# Designing a minibinder for Leptospira glutaredoxin

A tyrosine between two active-site cysteines marks the binding site on our target, glutaredoxin from Leptospira.

Target: MMKLYQFLTCPYCTYVRDEFSKLGLEAGKDFELVEASRGTAGREEVVQLGGLSQVPFLVDGDIKMYESRDIVDYVRTKLKTSKAQ

Starting 93-residue binder: SNALGLSDKEIKAFAKEYMKYQALVKSGKAKSLKDLEFSALDEEVEESIPFKMSDRTYNKFEDKMVEAIFKNPDGADSEEEAIDIVKTIANNV

Predicted structure:
């Protein structure tokens, strides 16, 4: 299950969550929301996994990425590949 | 205008948050970095911040505002001073 490190009021996180919802993805079913405000354990995980204190951050198995636009593009492509089969 | 392309309304929204969070740090009510979350949420802001700059640029801008507040929680005595501080940070990200 993909993990999205984010916090509620982050504008870039809101963009990702909204785009995931438009794609029909449900938190807790298709991906996990991980709380990652500055000064939280989730933010420390982001730093450990990716090297930057920045959200949104996606983990999908071995794939790790920053940047809200890249995260949405990745998931869109992943879903298109799944449907083509 | 500024190097990040933020409107006067957006700068003002960040300045209001700056003043709010400065007050929380100054009074000792802000104990954690999570208490200082900038969003530019204001009914007068018409355009979404994610479409104006990359996540990385915004993260640097936000980090610098948080840093400025903790370094000098008396730095802005008015919204106008907070606007000047926010603009200066926006031009140096």
């Amino acid at each position: 299950m993909m993990k999205l490190y984010q916090f509620l009021t982050c504008p870039y996180c809101t963009y990702v969550r909204d785009e995931f919802s438009k794609l029909g993805l449900e938190a807790g079913k298709d991906f996990e929301l991980v709380e990652a405000s500055r000064g939280t354990a989730g933010r420390e995980e982001v730093v450990q996994l990716g090297g930057l204190s920045q959200v949104p951050f996606l983990v999908d198995g071995d794939i790790k990425m920053y940047e809200s636009r890249d995260i949405v593009d990745y998931v869109r492509t992943k879903l298109k590949t799944s449907k083509a089969q | 205008s500024n190097a990040l392309g933020l409107s006067d309304k957006e700068i003002k929204a960040f300045a209001k948050e700056y003043m709010k969070y400065q007050a929380l740090v100054k009074s000792g009510k802000a104990k954690s970095l999570k208490d200082l979350e900038f969003s530019a949420l204001d009914e007068e802001v018409e355009e979404s911040i994610p479409f104006k700059m990359s996540d990385r640029t915004y993260n640097k801008f936000e980090d610098k505002m948080v840093e400025a507040i903790f370094k000098n929680p008396d730095g802005a005595d008015s919204e106008e001073e907070a606007i000047d501080i926010v603009k200066t940070i926006a031009n140096n990200v």

All structures and mutation effects here are computed predictions, not measurements. Each step mutates the template, meaning the best design so far. Target residues are labelled as such; all others are the binder's.

## Step 1: Pro50Ile, Asp55Ser

Problem: Is predicted binding tighter or looser after Pro50Ile and Asp55Ser?

Solution: Far looser, with no reliable docking. In the template, Pro50 in helix 2 rests against target Pro11 and Tyr12, while Asp55 in helix 3 hydrogen-bonds to target Ser68. Either loss could be responsible.

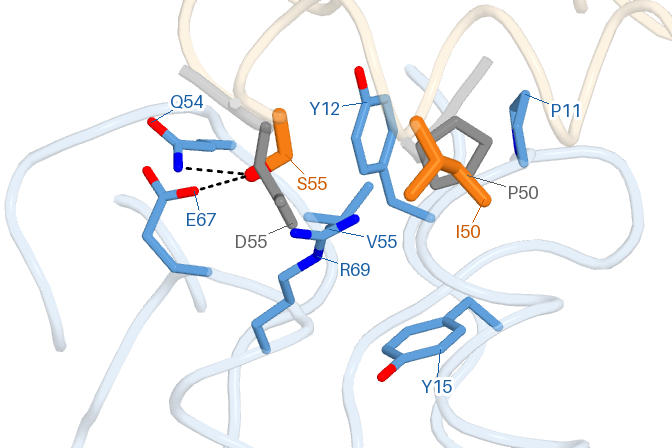
Pro50Ile and Asp55Ser (old side chains gray, new orange) near target Pro11, Tyr12 and Glu67 (blue). The close-ups each come from a single predicted structure, whose polar contacts are dashed; the description keeps to bonds found in a majority of the models.

## Step 2: Ile49Leu, Arg56Ser

Problem: A colleague expects Ile49Leu with Arg56Ser to weaken binding. Does the prediction agree?

Solution: No, binding is comparable, and the template stays. Leu49 in helix 2 keeps a hydrophobic contact with target Tyr12 and adds target Pro11. New backbone hydrogen bonds appear, but Ser54 loses one.

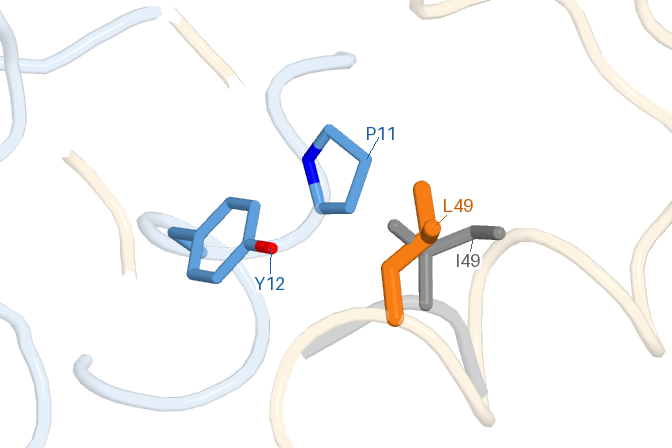
Ile49Leu beside target Pro11 and Tyr12.

## Step 3: Glu37Asn, Glu62Lys

Problem: Would the Glu37Asn, Glu62Lys variant be predicted to bind less well?

Solution: Yes, far less well, and its placement is uncertain. Loop residue Glu37 contacts target Phe7, and Glu62 in helix 3 forms a salt bridge with target Arg38. Lysine plausibly turns that attraction into repulsion.

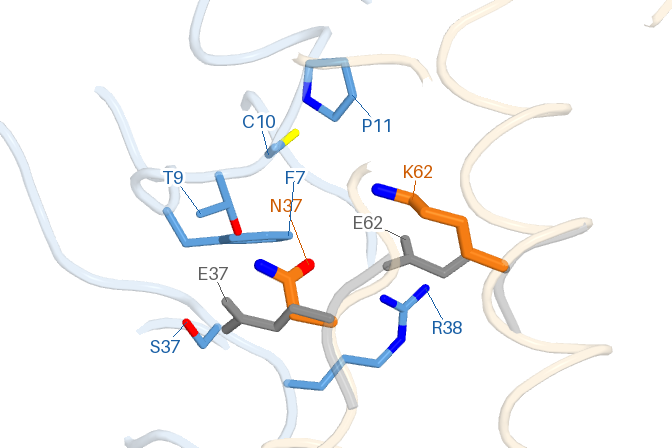
Glu37Asn and Glu62Lys overlaid on the template's pose, near target Phe7 and Arg38.

## Step 4: Ser54Asp, Arg56Met

Problem: Tighter or looser modelled binding after Ser54Asp and Arg56Met?

Solution: Looser. Loop position 54 loses a backbone hydrogen bond to target Tyr12 and brings negative charge near target Glu67. Position 56 remains peripheral, though removing its positive charge may compound the repulsion.

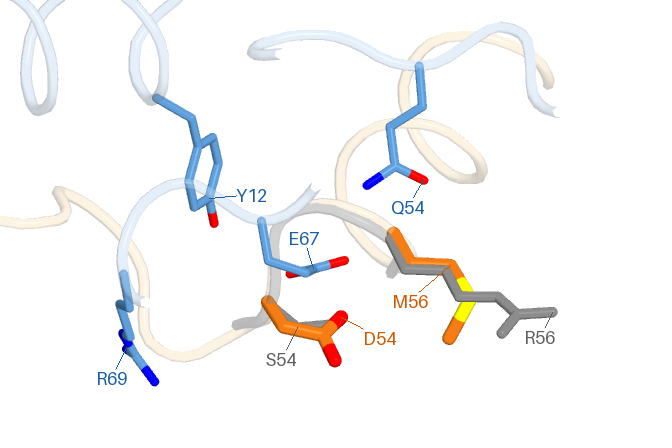
Ser54Asp and Arg56Met near target Tyr12 and Glu67.

## Step 5: Ile49Val, Pro50Leu

Problem: Is my colleague right that Ile49Val with Pro50Leu lowers predicted affinity?

Solution: No, it is similar, so the template stands. The smaller Val49 still meets target Tyr12, and Leu50 extends to target Tyr15. Backbone hydrogen bonds lost at positions 50 and 54 may offset any gain.

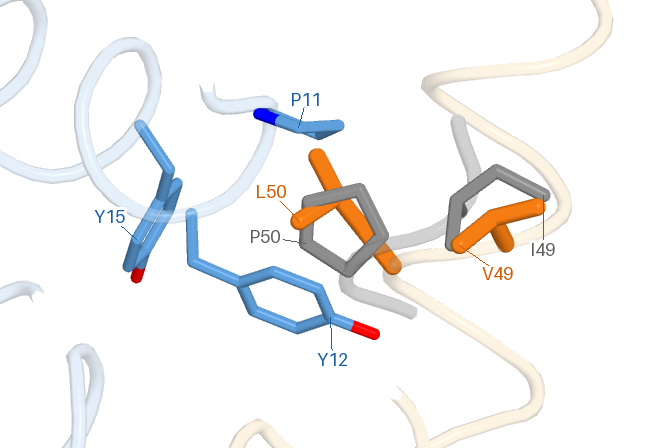
Ile49Val and Pro50Leu beside target Pro11, Tyr12 and Tyr15.

## Step 6: Asp42Pro, Val66Leu

Problem: Would Asp42Pro with Val66Leu be expected to bind less well?

Solution: No, better, and this becomes the template. Leu66 in helix 3 only grazes target Arg38, and loop position 42 has no lasting contact before or after. The contacts explain little; proline might stiffen the loop.

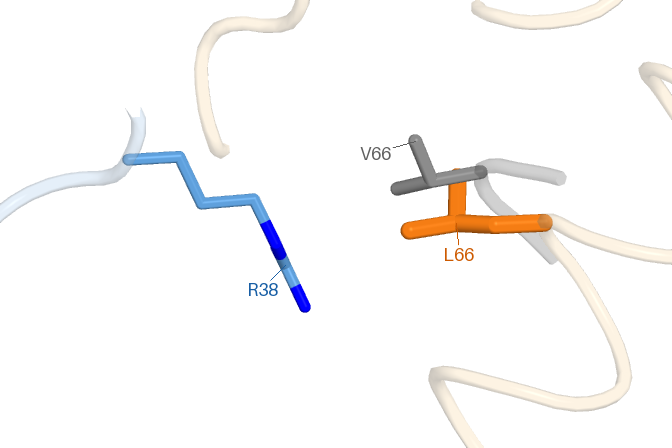
Val66Leu near target Arg38.

## Step 7: Tyr21Asn, Pro50Leu

Problem: Do Tyr21Asn and Pro50Leu tighten or loosen predicted binding?

Solution: They tighten it, and both carry forward. Position 21 in helix 1 stays off the interface, and Leu50 keeps proline's partners. Elsewhere, Ser39, Ile49 and Leu66 settle against target Thr9, Pro11 and Arg38 respectively, while some contacts with the target's Tyr12 helix lapse. Given step 5, leucine alone cannot be credited.

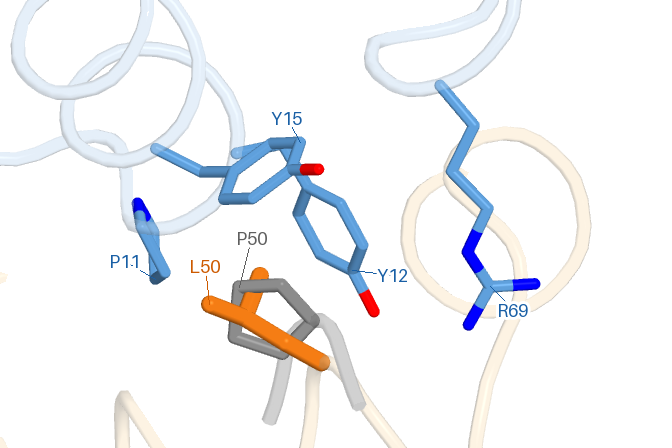
Pro50Leu among target Pro11, Tyr12, Tyr15 and Arg69.

## Step 8: Leu36Met, Glu46Phe

Problem: My colleague suspects Leu36Met with Glu46Phe binds more poorly. Is that the prediction?

Solution: Yes. Loop position 36 still has no stable contact, and Phe46 in helix 2 meets target Pro11 as glutamate does, so the ring finds no new partner. One backbone hydrogen bond replaces another elsewhere, leaving the cause unclear.

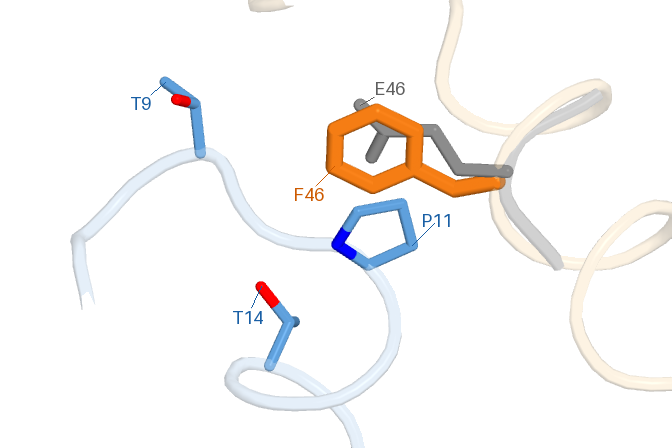
Glu46Phe near target Thr9, Pro11 and Thr14.

## Step 9: Asp55Val, Leu66Ile

Problem: Would Asp55Val with Leu66Ile reduce computed affinity?

Solution: Yes, greatly, and no dependable complex emerges. Valine's side chain cannot reproduce aspartate's hydrogen bonds to target Ser68. That is a likely cause, although isoleucine may also disturb the contact with target Arg38.

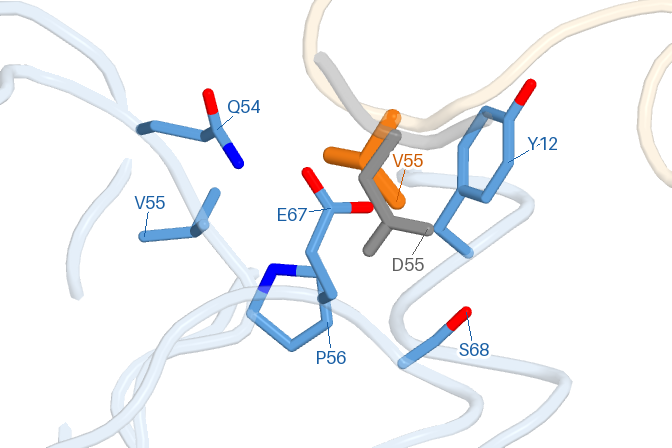
Asp55Val near target Tyr12, Glu67 and Ser68.

## Step 10: Tyr58Arg, Glu62His

Problem: Stronger or weaker predicted binding after Tyr58Arg and Glu62His?

Solution: Weaker. Arg58 in helix 3 still lies against target Tyr12, but His62 gives up the salt bridge to target Arg38. Glu37 forms its own bridge to that arginine, apparently without making up for the changes.

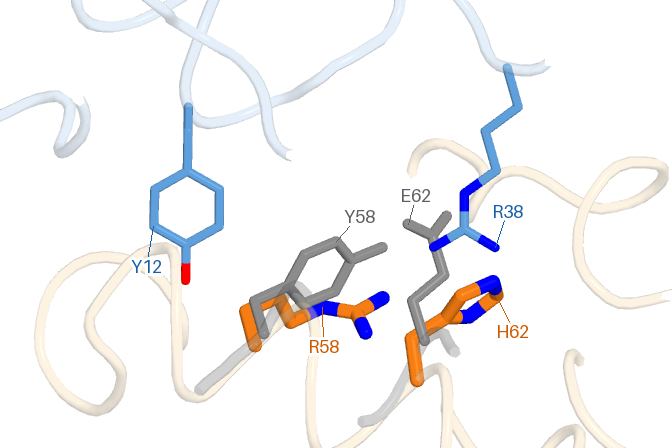
Tyr58Arg and Glu62His with target Tyr12 and Arg38.

## Step 11: Tyr58Arg, Leu66Trp

Problem: Do Tyr58Arg and Leu66Trp weaken modelled binding, as a colleague thinks?

Solution: They do. Bulky Trp66 loses contact with target Arg38, and Ser39 and Ile49 lose contacts too. Arg58 again reaches target Tyr12; its two setbacks suggest an aromatic partner suits that ring better, though neither isolates the mutation.

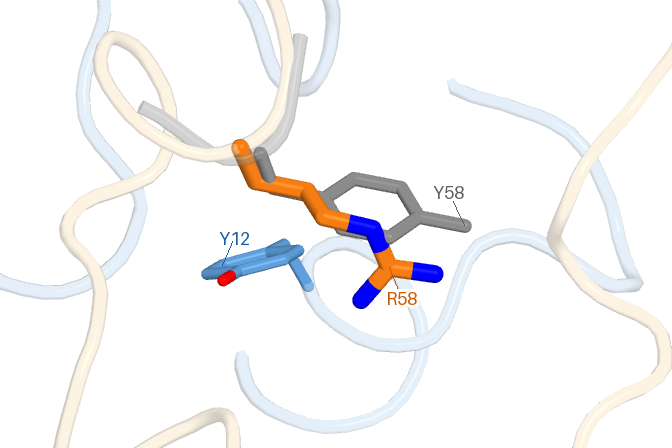
Tyr58Arg beside target Tyr12.

## Step 12: Leu36Asp, Arg56Ser

Problem: Would the Leu36Asp, Arg56Ser variant be predicted to bind less well?

Solution: Yes. Ser56 hydrogen-bonds to target Glu67 and Asp36 brushes target Thr9, but Ser39 and Ile49 lose their hold on target Thr9, Pro11 and Tyr12. Since Ser56 is tolerated in step 2, Asp36 is the likelier cause, though the template differs.

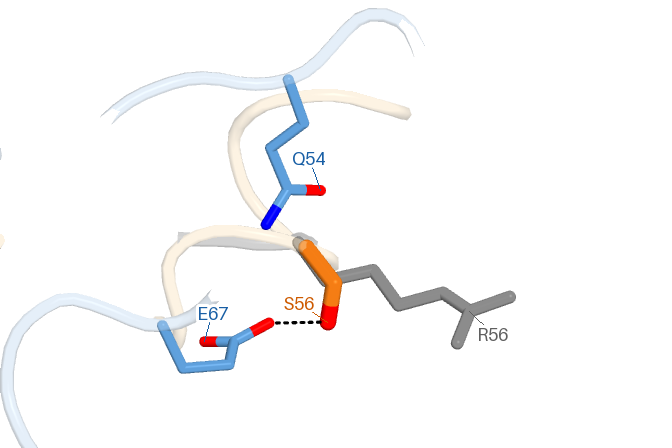
Arg56Ser near target Gln54 and Glu67.

## Step 13: Leu50Tyr, Phe51Tyr

Problem: Tighter or looser computed binding after Leu50Tyr and Phe51Tyr?

Solution: Looser. Tyr50 gains a hydrogen bond to target Ser68 but leaves target Pro11, as does Ile49. Neighbouring position 51 still only skims target Arg69. Hydrophobic cover for the proline may matter more than the added polar contact.

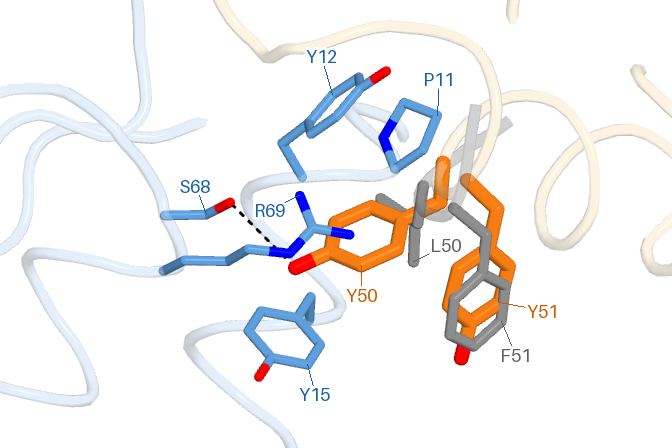
Leu50Tyr and Phe51Tyr near target Pro11, Ser68 and Arg69.

## Step 14: Glu37Leu, Glu47Gln

Problem: A colleague expects poorer binding from Glu37Leu with Glu47Gln. Does the prediction agree?

Solution: No, binding is stronger, and both join the template. Leu37 nestles against target Phe7, which this template's glutamate hardly reaches, and Lys34 gains a backbone hydrogen bond with target Arg38. A nonpolar side chain plausibly suits the ring, though Gln47 in helix 2 could contribute without any steady contact.

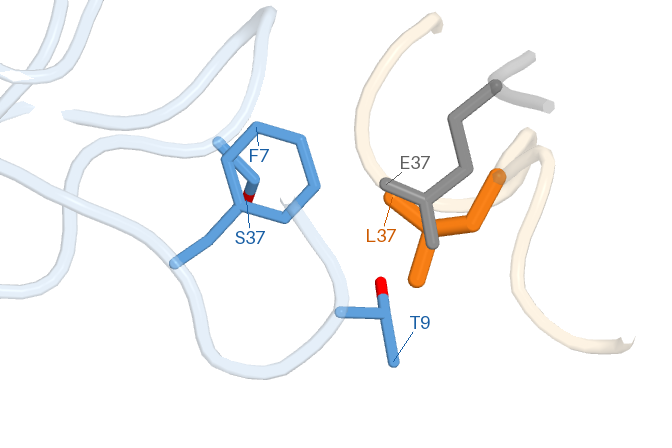
Glu37Leu near target Phe7, Thr9 and Ser37.

## Step 15: Leu50Ile, Asp55Trp

Problem: Would Leu50Ile with Asp55Trp be expected to bind less well?

Solution: Yes, far less well, with no trustworthy binding orientation. Tryptophan probably crowds the spot where aspartate bonds to target Ser68. Isoleucine may also fit poorly against target Pro11 and Tyr12.

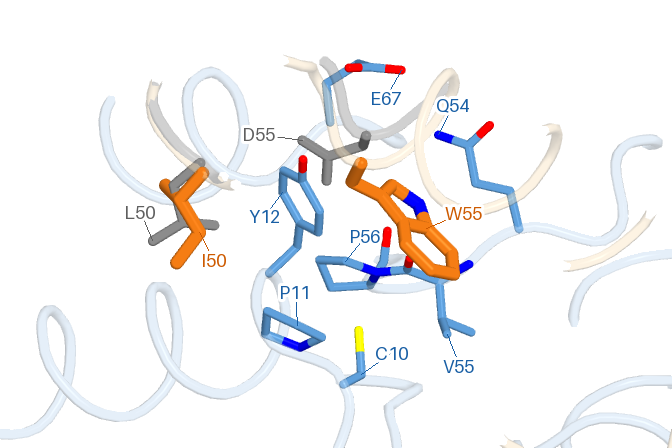
Leu50Ile and Asp55Trp overlaid on the template's pose, near target Pro11, Tyr12 and Glu67.

## Step 16: Arg56Lys, Asn59Ser

Problem: Do Arg56Lys and Asn59Ser tighten or loosen modelled binding?

Solution: They loosen it. Lys56 preserves arginine's charge and marginal contacts. Asn59 in helix 3 hydrogen-bonds to target Arg38 and Ser53 and leans on target Gln54; serine seems too short to maintain that network.

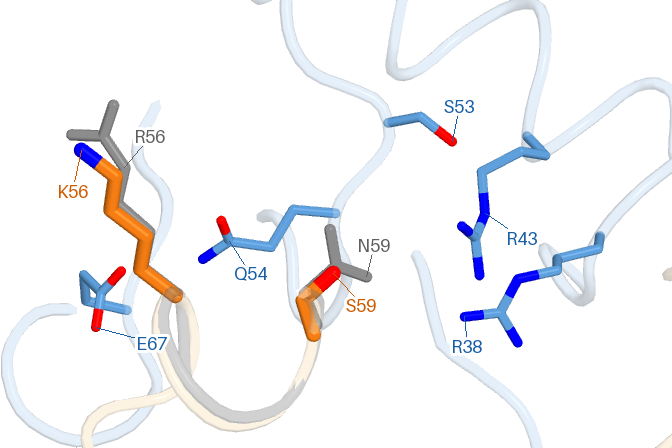
Arg56Lys and Asn59Ser near target Arg38, Ser53 and Gln54.

## Step 17: Lys34Arg, Glu62Ala

Problem: Is my colleague right that Lys34Arg with Glu62Ala lowers predicted affinity?

Solution: Yes, sharply. Loop position 34 loses its backbone hydrogen bond with target Arg38, and Ala62 loses both packing and the salt bridge there. Releasing that arginine at two points probably explains the large drop.

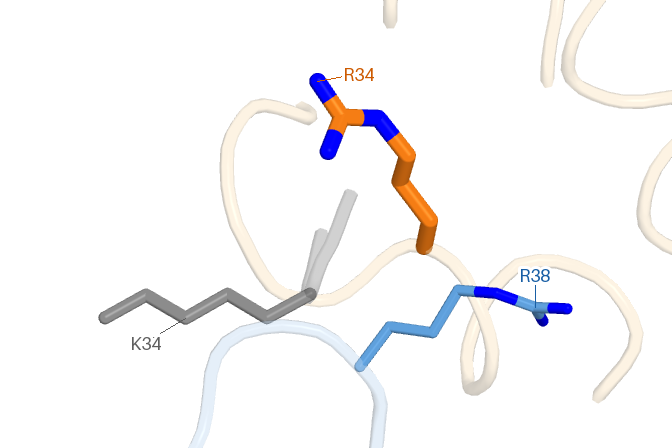
Lys34Arg near target Arg38, with the template overlaid on the new pose.

## What the target wants

The best design comes from step 14 and is predicted to bind far better than the start. It carries Tyr21Asn, Glu37Leu, Asp42Pro, Glu47Gln, Pro50Leu and Val66Leu.

Final binder: SNALGLSDKEIKAFAKEYMKNQALVKSGKAKSLKDLLFSALPEEVEQSILFKMSDRTYNKFEDKMLEAIFKNPDGADSEEEAIDIVKTIANNV

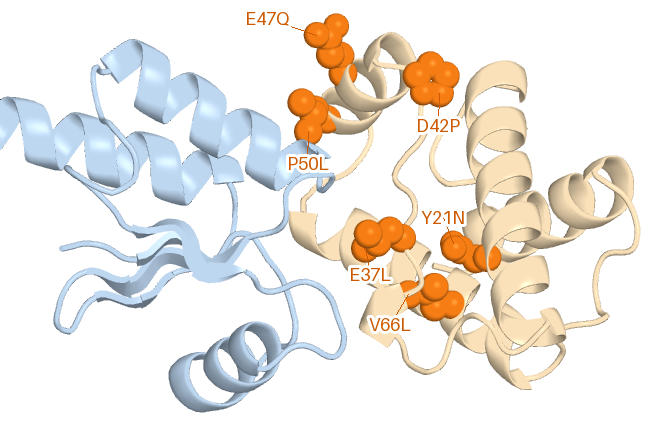
The final complex, with the target pale blue, the binder pale orange and mutated side chains as orange spheres.

The predictions favor a polar core on helix 3: Asp55 bonding to target Ser68 despite the nearby target Glu67, Asn59 linking target Arg38 and Ser53, and acidic Glu62 pairing with target Arg38. Asp63, Leu66 and the Lys34 backbone also hold that arginine.

Around this core they favor hydrophobic contacts: Leu37 on target Phe7, aliphatic residues at 49 and 50 by target Pro11 and Tyr12, and aromatic Tyr58 against the same pair.

They disfavor replacing Asp55 or Glu62, shortening Asn59, adding an acid at 54, placing arginine at 58, or putting large aromatics at 50 or 66. Because every step pairs two mutations, each single-position preference remains an inference.